Editing a nanobody against a grass HMA domain protein

The target is an HMA (heavy-metal-associated) domain-containing protein from the grass family, Poaceae. The nanobody's modelled site is a helix bearing acidic side chains and the edge of the strand beside it.

Target sequence: MPTIIVSVDLECGRCRAKIQKVLNRIQEKGEFCIDDIDFDEKNNKVKVTGPFDPDKLADKLCCKACKIIKQIEIVEPRRPSPRRSPRRRSRPRHRRRRRRSRPAAAGYS

Starting nanobody: QVKLEESGGGSVQTGGSLRLTCAASGRTDSIYVIGWFRQAPGKEREFVSGIHWKMPIVGYADSVKGRFTISRDNAKNTVDLQMNSLKPEDTAIYYCAAMIGPDSMSKQEAYDYWGQGTQVTVSS

This is the structural model for those sequences.
């Protein structure tokens, strides 16, 4: 299960209320499927777990609560299966990203 | 255009530490994410860690979490990877890469610019 760990000053009542409100709205809209939200007040962390896309959820949280978030850590689960690349998150075009930055050449000289 | 140069590689014994630096130059304001990848002989290149250029978002592969720390210095246009508690399985060529358009930080196909790599060797 993807997990993100959000660093917020949970001893600050305004900050705690803000992050809770933002997370509640995200759940209400249904854009992300969240299985668990765990507030670790001693360590100032909010751990969010679910089958969501962690990069997209992290972006949404930074967009909605940027002033109170000190850091988001994306925790990668066990490695997913190889993607056929080059393509899917919406891809197409022939080659989305021209491959000019692959280090293949550097590895061979 | 973005250019990337890795430094800090070398040889250490198991349990040792190394600090890698990725120095970015050129149109660095276009960078979305800087990522570190590594490739050991005979294996596929794999994601190690990534950091957003402007937002406070970081990520780590499970195999390095707790041992590696990524950080950014925007004044110097650098990203560092502090590698502690190194193991022989961390031996690889480490590459830094820059992603311009938003995508998942662990997806190597999303990265547009790559450095030439720096060797890290961890001996028993």
């Amino acid at each position: 299960m993807p997990t993100i760990i959000v660093s917020v000053d949970l001893e600050c009542g305004r900050c705690r209320a803000k992050i809770q409100k933002v997370l509640n709205r995200i759940q209400e809209k249904g854009e992300f499927c969240i299985d668990d939200i765990d507030f670790d007040e001693k360590n100032n962390k909010v751990k969010v777990t679910g089958p969501f896309d962690p990069d997209k959820l992290a972006d949404k949280l930074c967009c909605k609560a940027c002033k109170i978030i000190k850091q988001i850590e994306i925790v990668e689960p066990r490695r997913p299966s190889p993607r056929r690349s080059p393509r899917r998150r919406s891809r197409p075009r022939h080659r989305r990203r021209r491959r000019r930055s692959r280090p293949a050449a550097a590895g061979y000289s | 255009q973005v250019k990337l140069e890795e430094s800090g590689g070398g040889s250490v014994q198991t349990g040792g530490s190394l600090r890698l630096t990725c120095a970015a130059s050129g149109r660095t304001d276009s960078i979305y994410v800087i990522g570190w990848f590594r490739q050991a002989p005979g294996k596929e290149r794999e994601f190690v860690s990534g950091i957003h250029w402007k937002m406070p978002i970081v990520g780590y592969a499970d195999s390095v979490k707790g041992r590696f720390t990524i950080s950014r210095d925007n004044a110097k246009n650098t990203v560092d990877l502090q590698m502690n508690s190194l193991k022989p399985e961390d031996t690889a060529i480490y590459y830094c890469a820059a992603m311009i358009g938003p995508d998942s930080m662990s997806k190597q196909e999303a990265y547009d610019y790559w450095g030439q790599g720096t060797q890290v060797t961890v001996s028993s």

All structures and outcomes here are computed predictions, with nothing measured at the bench. Numbering is sequential along each chain and follows no antibody scheme.

At the start, binder P56 and V58 in CDR2 form backbone hydrogen bonds with the target strand, while binder M55 and I57 rest against the helix. Framework residues Y60 and K65 meet target E73. Binder Y32 hydrogen-bonds to target D59, and in CDR3, S104 and the M105 backbone bond to target D55. Each trial is built on and compared with the reference, meaning the best design so far.

Trial 1. M99Y+D112N, both in CDR3, scores below the reference. Neither position holds a steady target contact before or after, but the pose shifts. The larger side chain or the lost charge may reshape the loop, though the contacts offer no direct explanation.

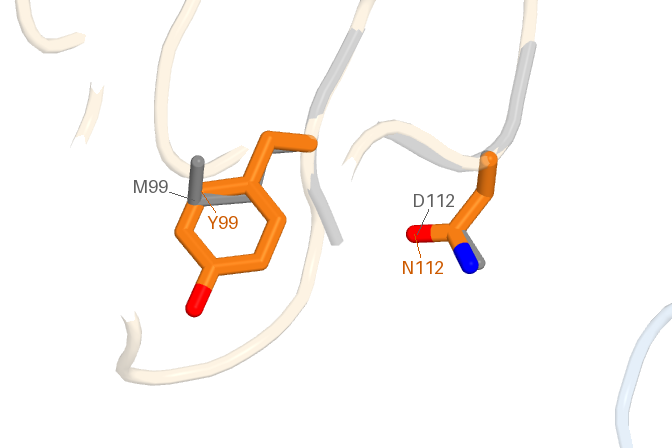
M99Y+D112N, with the old binder laid onto the new pose, old side chains gray and new ones orange; target residues, blue in close-ups, are too distant to appear here. Only one of the repeated predictions is pictured each time, with dashes for its possible hydrogen bonds; some don't hold up in repeat predictions, and the text doesn't count them.

Trial 2. With S104Y in CDR3, the modelled interface deteriorates. Serine hydrogen-bonds to target D55, whereas tyrosine bonds to target D53 and lies against both aspartates. The pose moves and binder K65 loses contact with target V75, so accommodating the ring seems to cost more than its new contacts return.

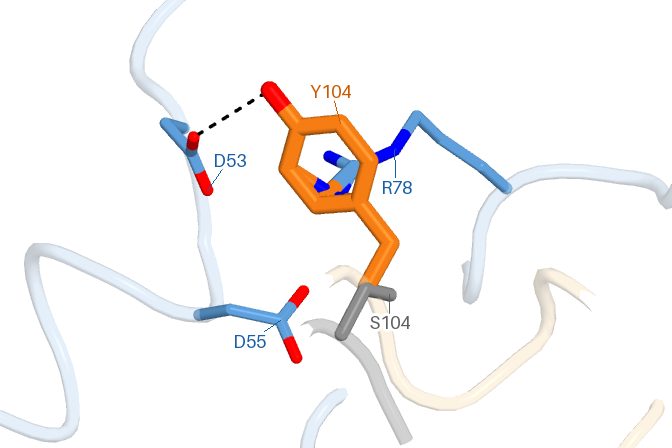
S104Y with target D53, D55 and R78.

Trial 3. M55I+D103T leaves predicted binding essentially unchanged. In CDR2, methionine's contact with target C62 gives way to an isoleucine that only grazes target D59. In CDR3, position 103 brushes target D55 either way. As the pose shifts, binder D62 and K65 gain packing against target V75 and E73, respectively, perhaps offsetting the loss. The pair is not kept.

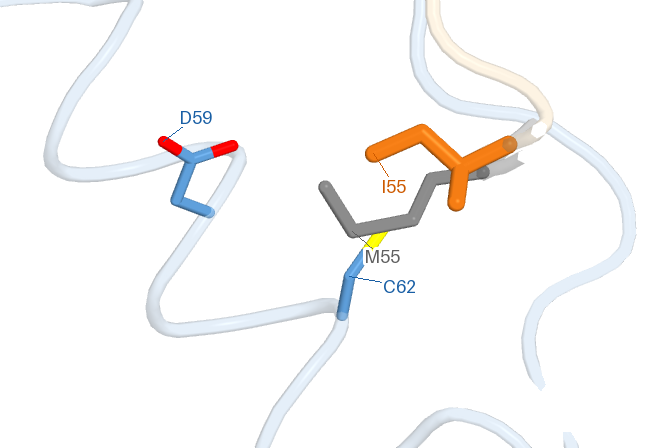
M55I with target D59 and C62.

Trial 4. S104D makes the modelled interaction much weaker. A hydroxyl that hydrogen-bonds to target D55 becomes a carboxylate sitting close to that same acid. The pose changes and binder K65 comes away from target V75. Repulsion between like charges is the likely reason for so large a setback.

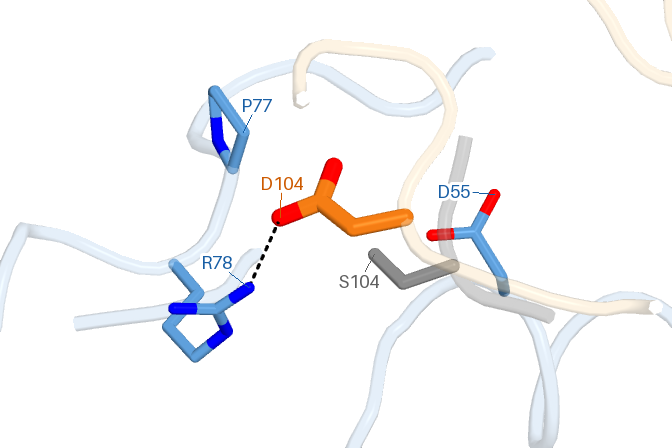
S104D with target D55, P77 and R78.

Trial 5. After S106R in CDR3, predicted binding is reduced. Serine only skims target E76 and R79, while arginine lies against E76 and forms a salt bridge with it. However, the pose shifts and the contact between binder K65 and target V75 disappears. A complementary charge apparently need not pay for the rearrangement that comes with it.

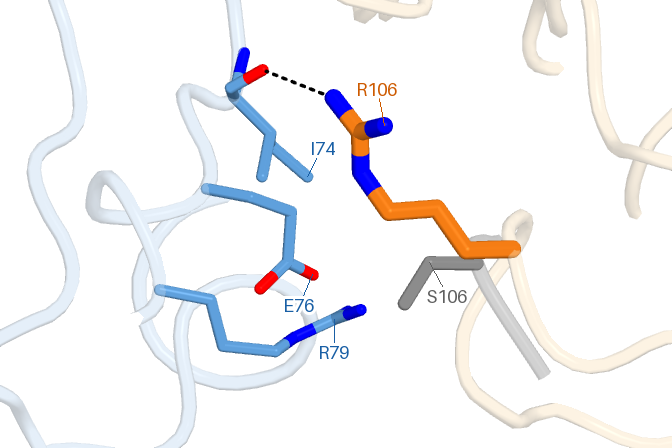
S106R with target I74, E76 and R79.

Trial 6. I57N in CDR2 scores far below the reference. Isoleucine sits against target A58, C62 and I74, a nonpolar patch spanning helix and strand. With asparagine, the binder cannot be placed reliably. A polar amide is probably a poor match for a surface that offers it little hydrogen bonding in exchange for shedding water.

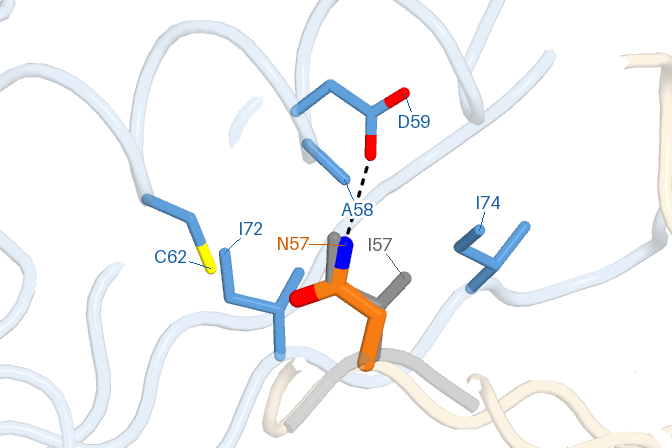
I57N with target A58, D59, C62, I72 and I74.

Trial 7. With V58R+G59T in CDR2, the modelled interface deteriorates sharply. Binder V58 lies against target Q71 and E73 and pairs its backbone with target I72 and I74, while binder G59 just reaches I74. The variant has no dependable pose. Larger side chains may disrupt the strand pairing, but either edit could be responsible.

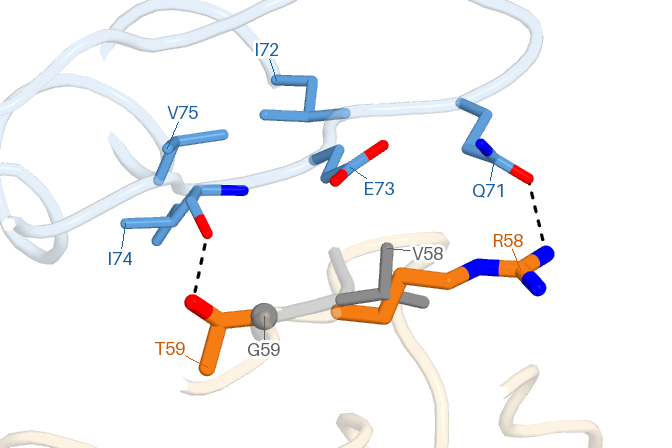
V58R+G59T with the target strand from Q71 to V75.

Trial 8. I57Y+V58Y greatly reduces predicted binding. Two compact, branched CDR2 residues, one on the target's nonpolar patch and one paired with its strand, become bulky aromatics, and the binder's placement turns uncertain. Crowding is a reasonable guess, although there are no trustworthy new contacts to check it against.

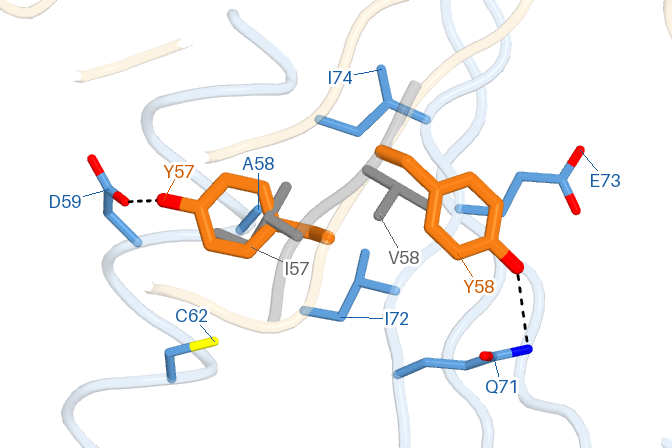
I57Y+V58Y with target A58, D59, C62 and Q71 through I74.

Trial 9. For G59P+D112K, the modelled interaction gets far weaker. In the reference, binder G59 lightly touches target I74 and binder D112 has no steady partner; the variant finds no convincing pose. Proline restricts the backbone and lacks an amide hydrogen, which could distort CDR2 beside the paired strand. The charge reversal in CDR3 may also contribute.

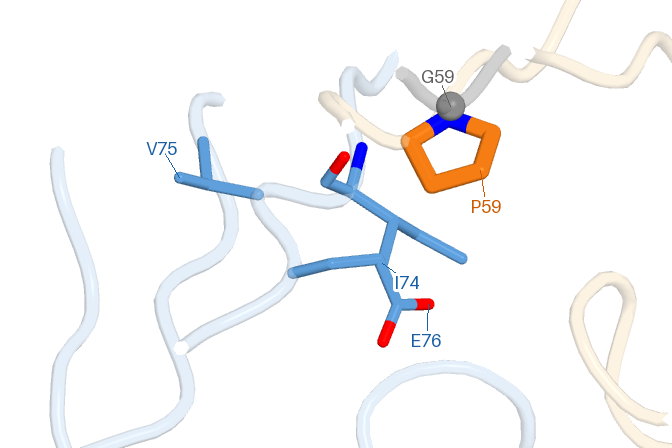
G59P, with the variant laid onto the earlier design's pose, beside target I74, V75 and E76.

Trial 10. Y113S in CDR3 scores about level with the reference and is not carried forward. Neither tyrosine nor serine makes a lasting target contact, which is consistent with the ring being dispensable for this interface.

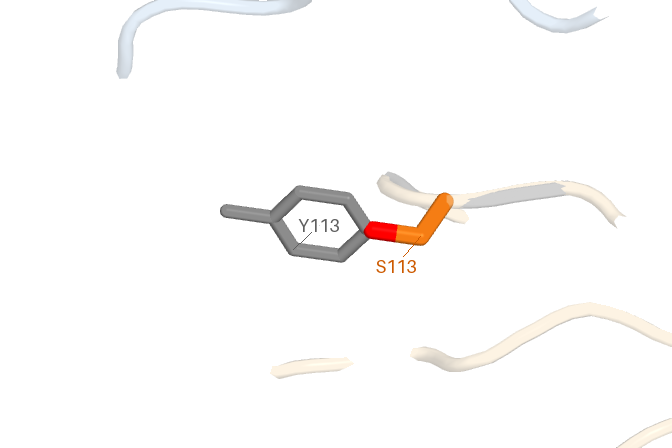
Y113S, with the old binder laid onto the new pose and no target residue near enough to draw.

Trial 11. P56V in CDR2 weakens the modelled interaction. Valine keeps the backbone hydrogen bond to target I72 and the packing against target K70 and Q71, but loses proline's contact with target C62, and the pose shifts. The proline ring may help both by reaching the helix and by holding the loop in shape.

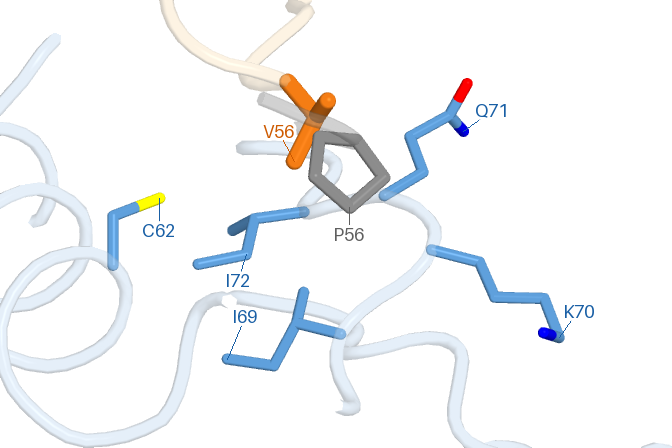
P56V with target C62, I69, K70, Q71 and I72.

Trial 12. With E109Y in CDR3, the modelled interface improves, and this design becomes the reference. Neither glutamate nor tyrosine contacts the target steadily. The pose adjusts, however, and binder framework residue D62 now rests against target V75. The benefit looks indirect, perhaps arising from how CDR3 settles, and the contacts do not reveal its cause.

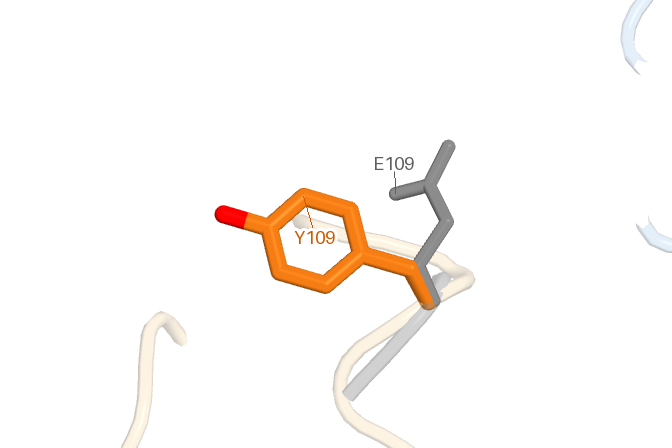
E109Y, with the old binder laid onto the new pose and no target residue within drawing range.

Trial 13. I57G lowers predicted binding severely. Glycine removes the whole side chain that meets target A58, C62 and I74, and no reliable pose remains. Together with the asparagine result, this suggests that the patch needs nonpolar bulk from the binder. Added backbone flexibility may hurt as well.

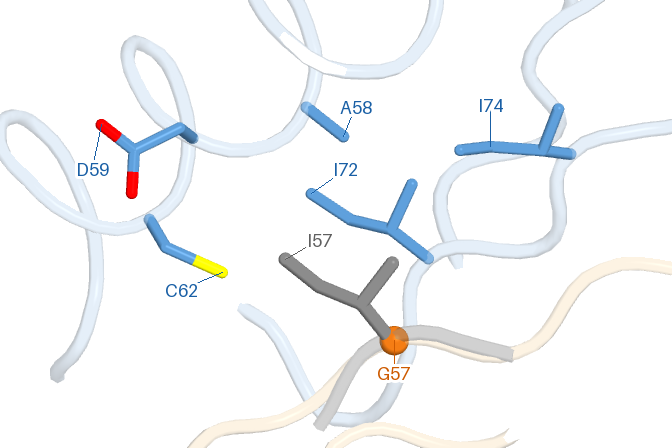
I57G, with the variant laid onto the earlier design's pose, beside target A58, D59, C62, I72 and I74.

Trial 14. M55Y+S104N scores far below the reference. Tyrosine keeps methionine's contact with target C62 and adds target D59, but asparagine loses serine's hydrogen bond, only grazing target D55 and E76. In the shifted pose, binder P56 gains packing on target K70 and Q71. Meanwhile, binder Y60 loses the backbone bonds it makes to target I74 and E76 in the reference, and binder D62 leaves target V75. The lost bonds plausibly outweigh the added packing, though neither edit can be singled out.

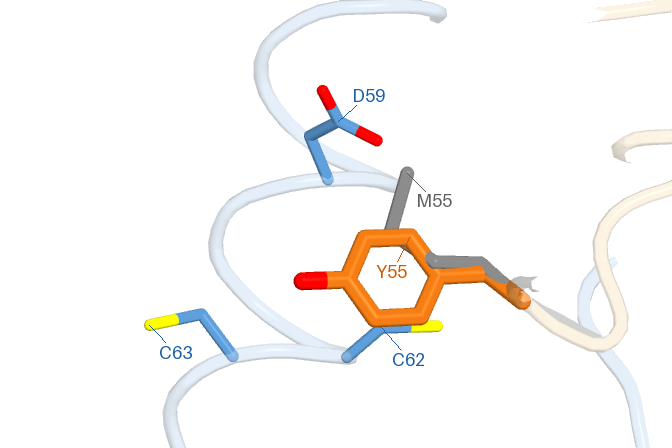
M55Y, with the old binder laid onto the new pose, beside target D59, C62 and C63.

Trial 15. With K107R in CDR3, the modelled interaction gets much weaker. The charge is preserved, and neither side chain has a steady target partner. Yet the pose moves, binder F47 parts from target E76, and binder Y60 loses its backbone bonds to target I74 and E76. Those losses may explain the drop, but why this conservative swap triggers them is unclear.

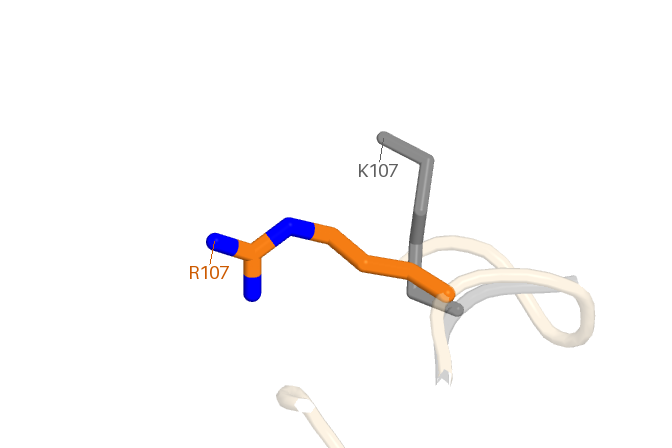
K107R, with no target residue close enough to show.

Trial 16. I57Y, this time alone, makes the modelled interface deteriorate badly. Isoleucine's fit against target A58, C62 and I74 gives way to an uncertain pose, so this edit is damaging even without V58Y. Since asparagine, glycine and tyrosine all fare poorly, the position seems to need both hydrophobic character and a particular size.

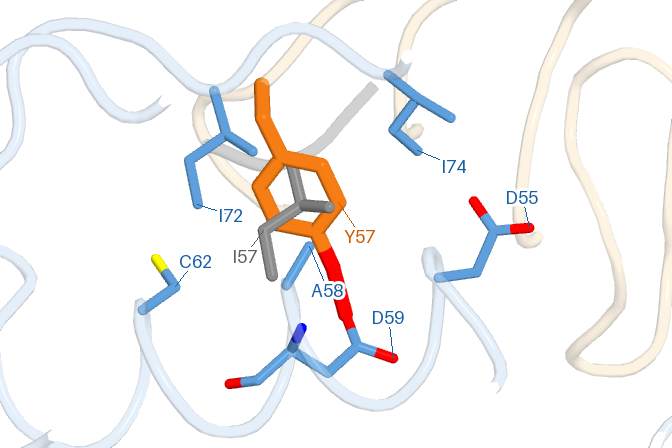
I57Y with target D55, A58, D59, C62, I72 and I74.

Trial 17. After D103N in CDR3, predicted binding is about the same, and the reference stays. Both residues make only glancing contact with target D55. Removing a negative charge near an acid might sound useful, but this side chain is probably too peripheral for it to matter.

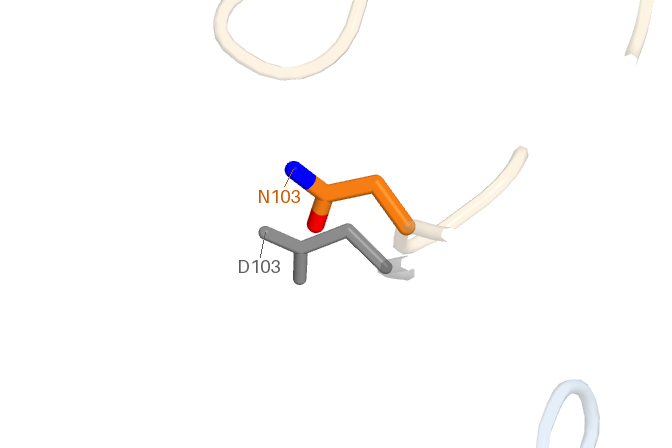
D103N, with no target residue near enough to be drawn.

Trial 18. I100L+S104R, both in CDR3, scores above the reference and replaces it. Position 100 has no steady target contact as either residue. At 104, serine's hydrogen bond to target D55 gives way to arginine salt bridges with target D53, D55 and E76, plus packing against target P54 and D55, in a shifted pose. A long, positive side chain suits this acidic cluster and is the likelier explanation, but neither edit is tested alone.

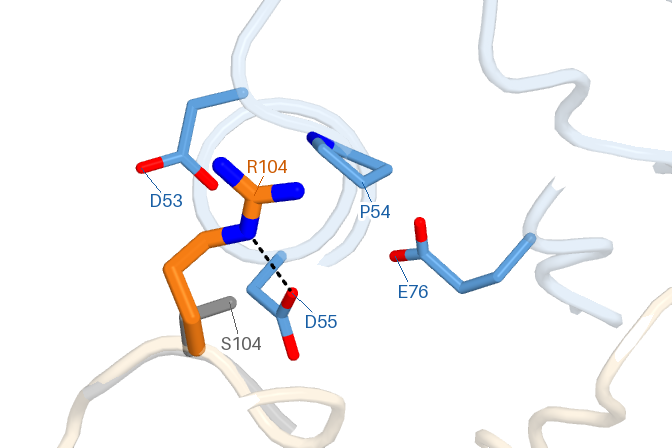
S104R, with the old binder laid onto the new pose, beside target D53, P54, D55 and E76.

The best design overall carries I100L+S104R+E109Y. It scores far above the starting nanobody, and its interface is predicted with confidence.

Final sequence: QVKLEESGGGSVQTGGSLRLTCAASGRTDSIYVIGWFRQAPGKEREFVSGIHWKMPIVGYADSVKGRFTISRDNAKNTVDLQMNSLKPEDTAIYYCAAMLGPDRMSKQYAYDYWGQGTQVTVSS

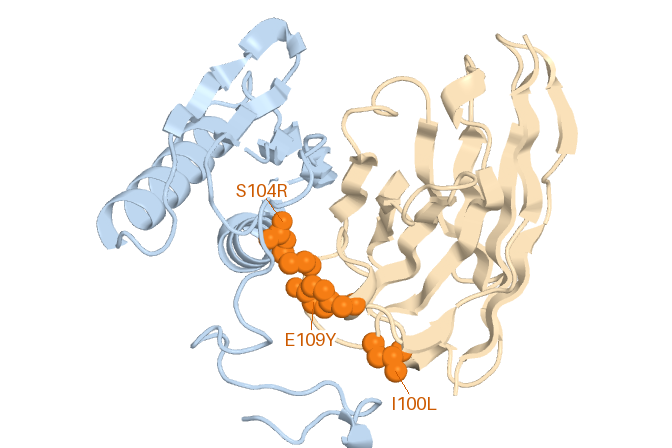
The whole final complex, with the target pale blue, the binder pale orange and side chains that differ from the start as orange spheres.

So what does this target want from a binder? The predictions favor backbone pairing along its exposed strand. In the final design, binder P56, V58, Y60 and D62 hydrogen-bond along target I72, I74 and E76, with binder K65 forming a salt bridge to target E73. The preferred CDR2 has proline at 56 and a medium-sized hydrophobic residue, isoleucine, at 57 against target A58, C62 and I74. Valine at 58 and glycine at 59 also look worth keeping, although they are only changed in paired edits.

Around that core, the predictions favor hydrogen-bond donors and well-placed positive charge facing the target's acids: binder Y32 at target D59, a small serine at binder 106 beside target E76, and arginine at binder 104, introduced together with L100, among target D53, D55 and E76. Tyrosine is favored over glutamate at binder 109 despite having no steady contact. Binder A110 and D112 also reach target R99 in the final model, but no trial isolates the value of those contacts.

The predictions argue against a polar, tiny or bulky aromatic residue at binder 57, an acid or tyrosine at 104, and arginine at 106 or 107. More generally, they discourage gaining a local contact at the expense of the framework's hold on the target strand.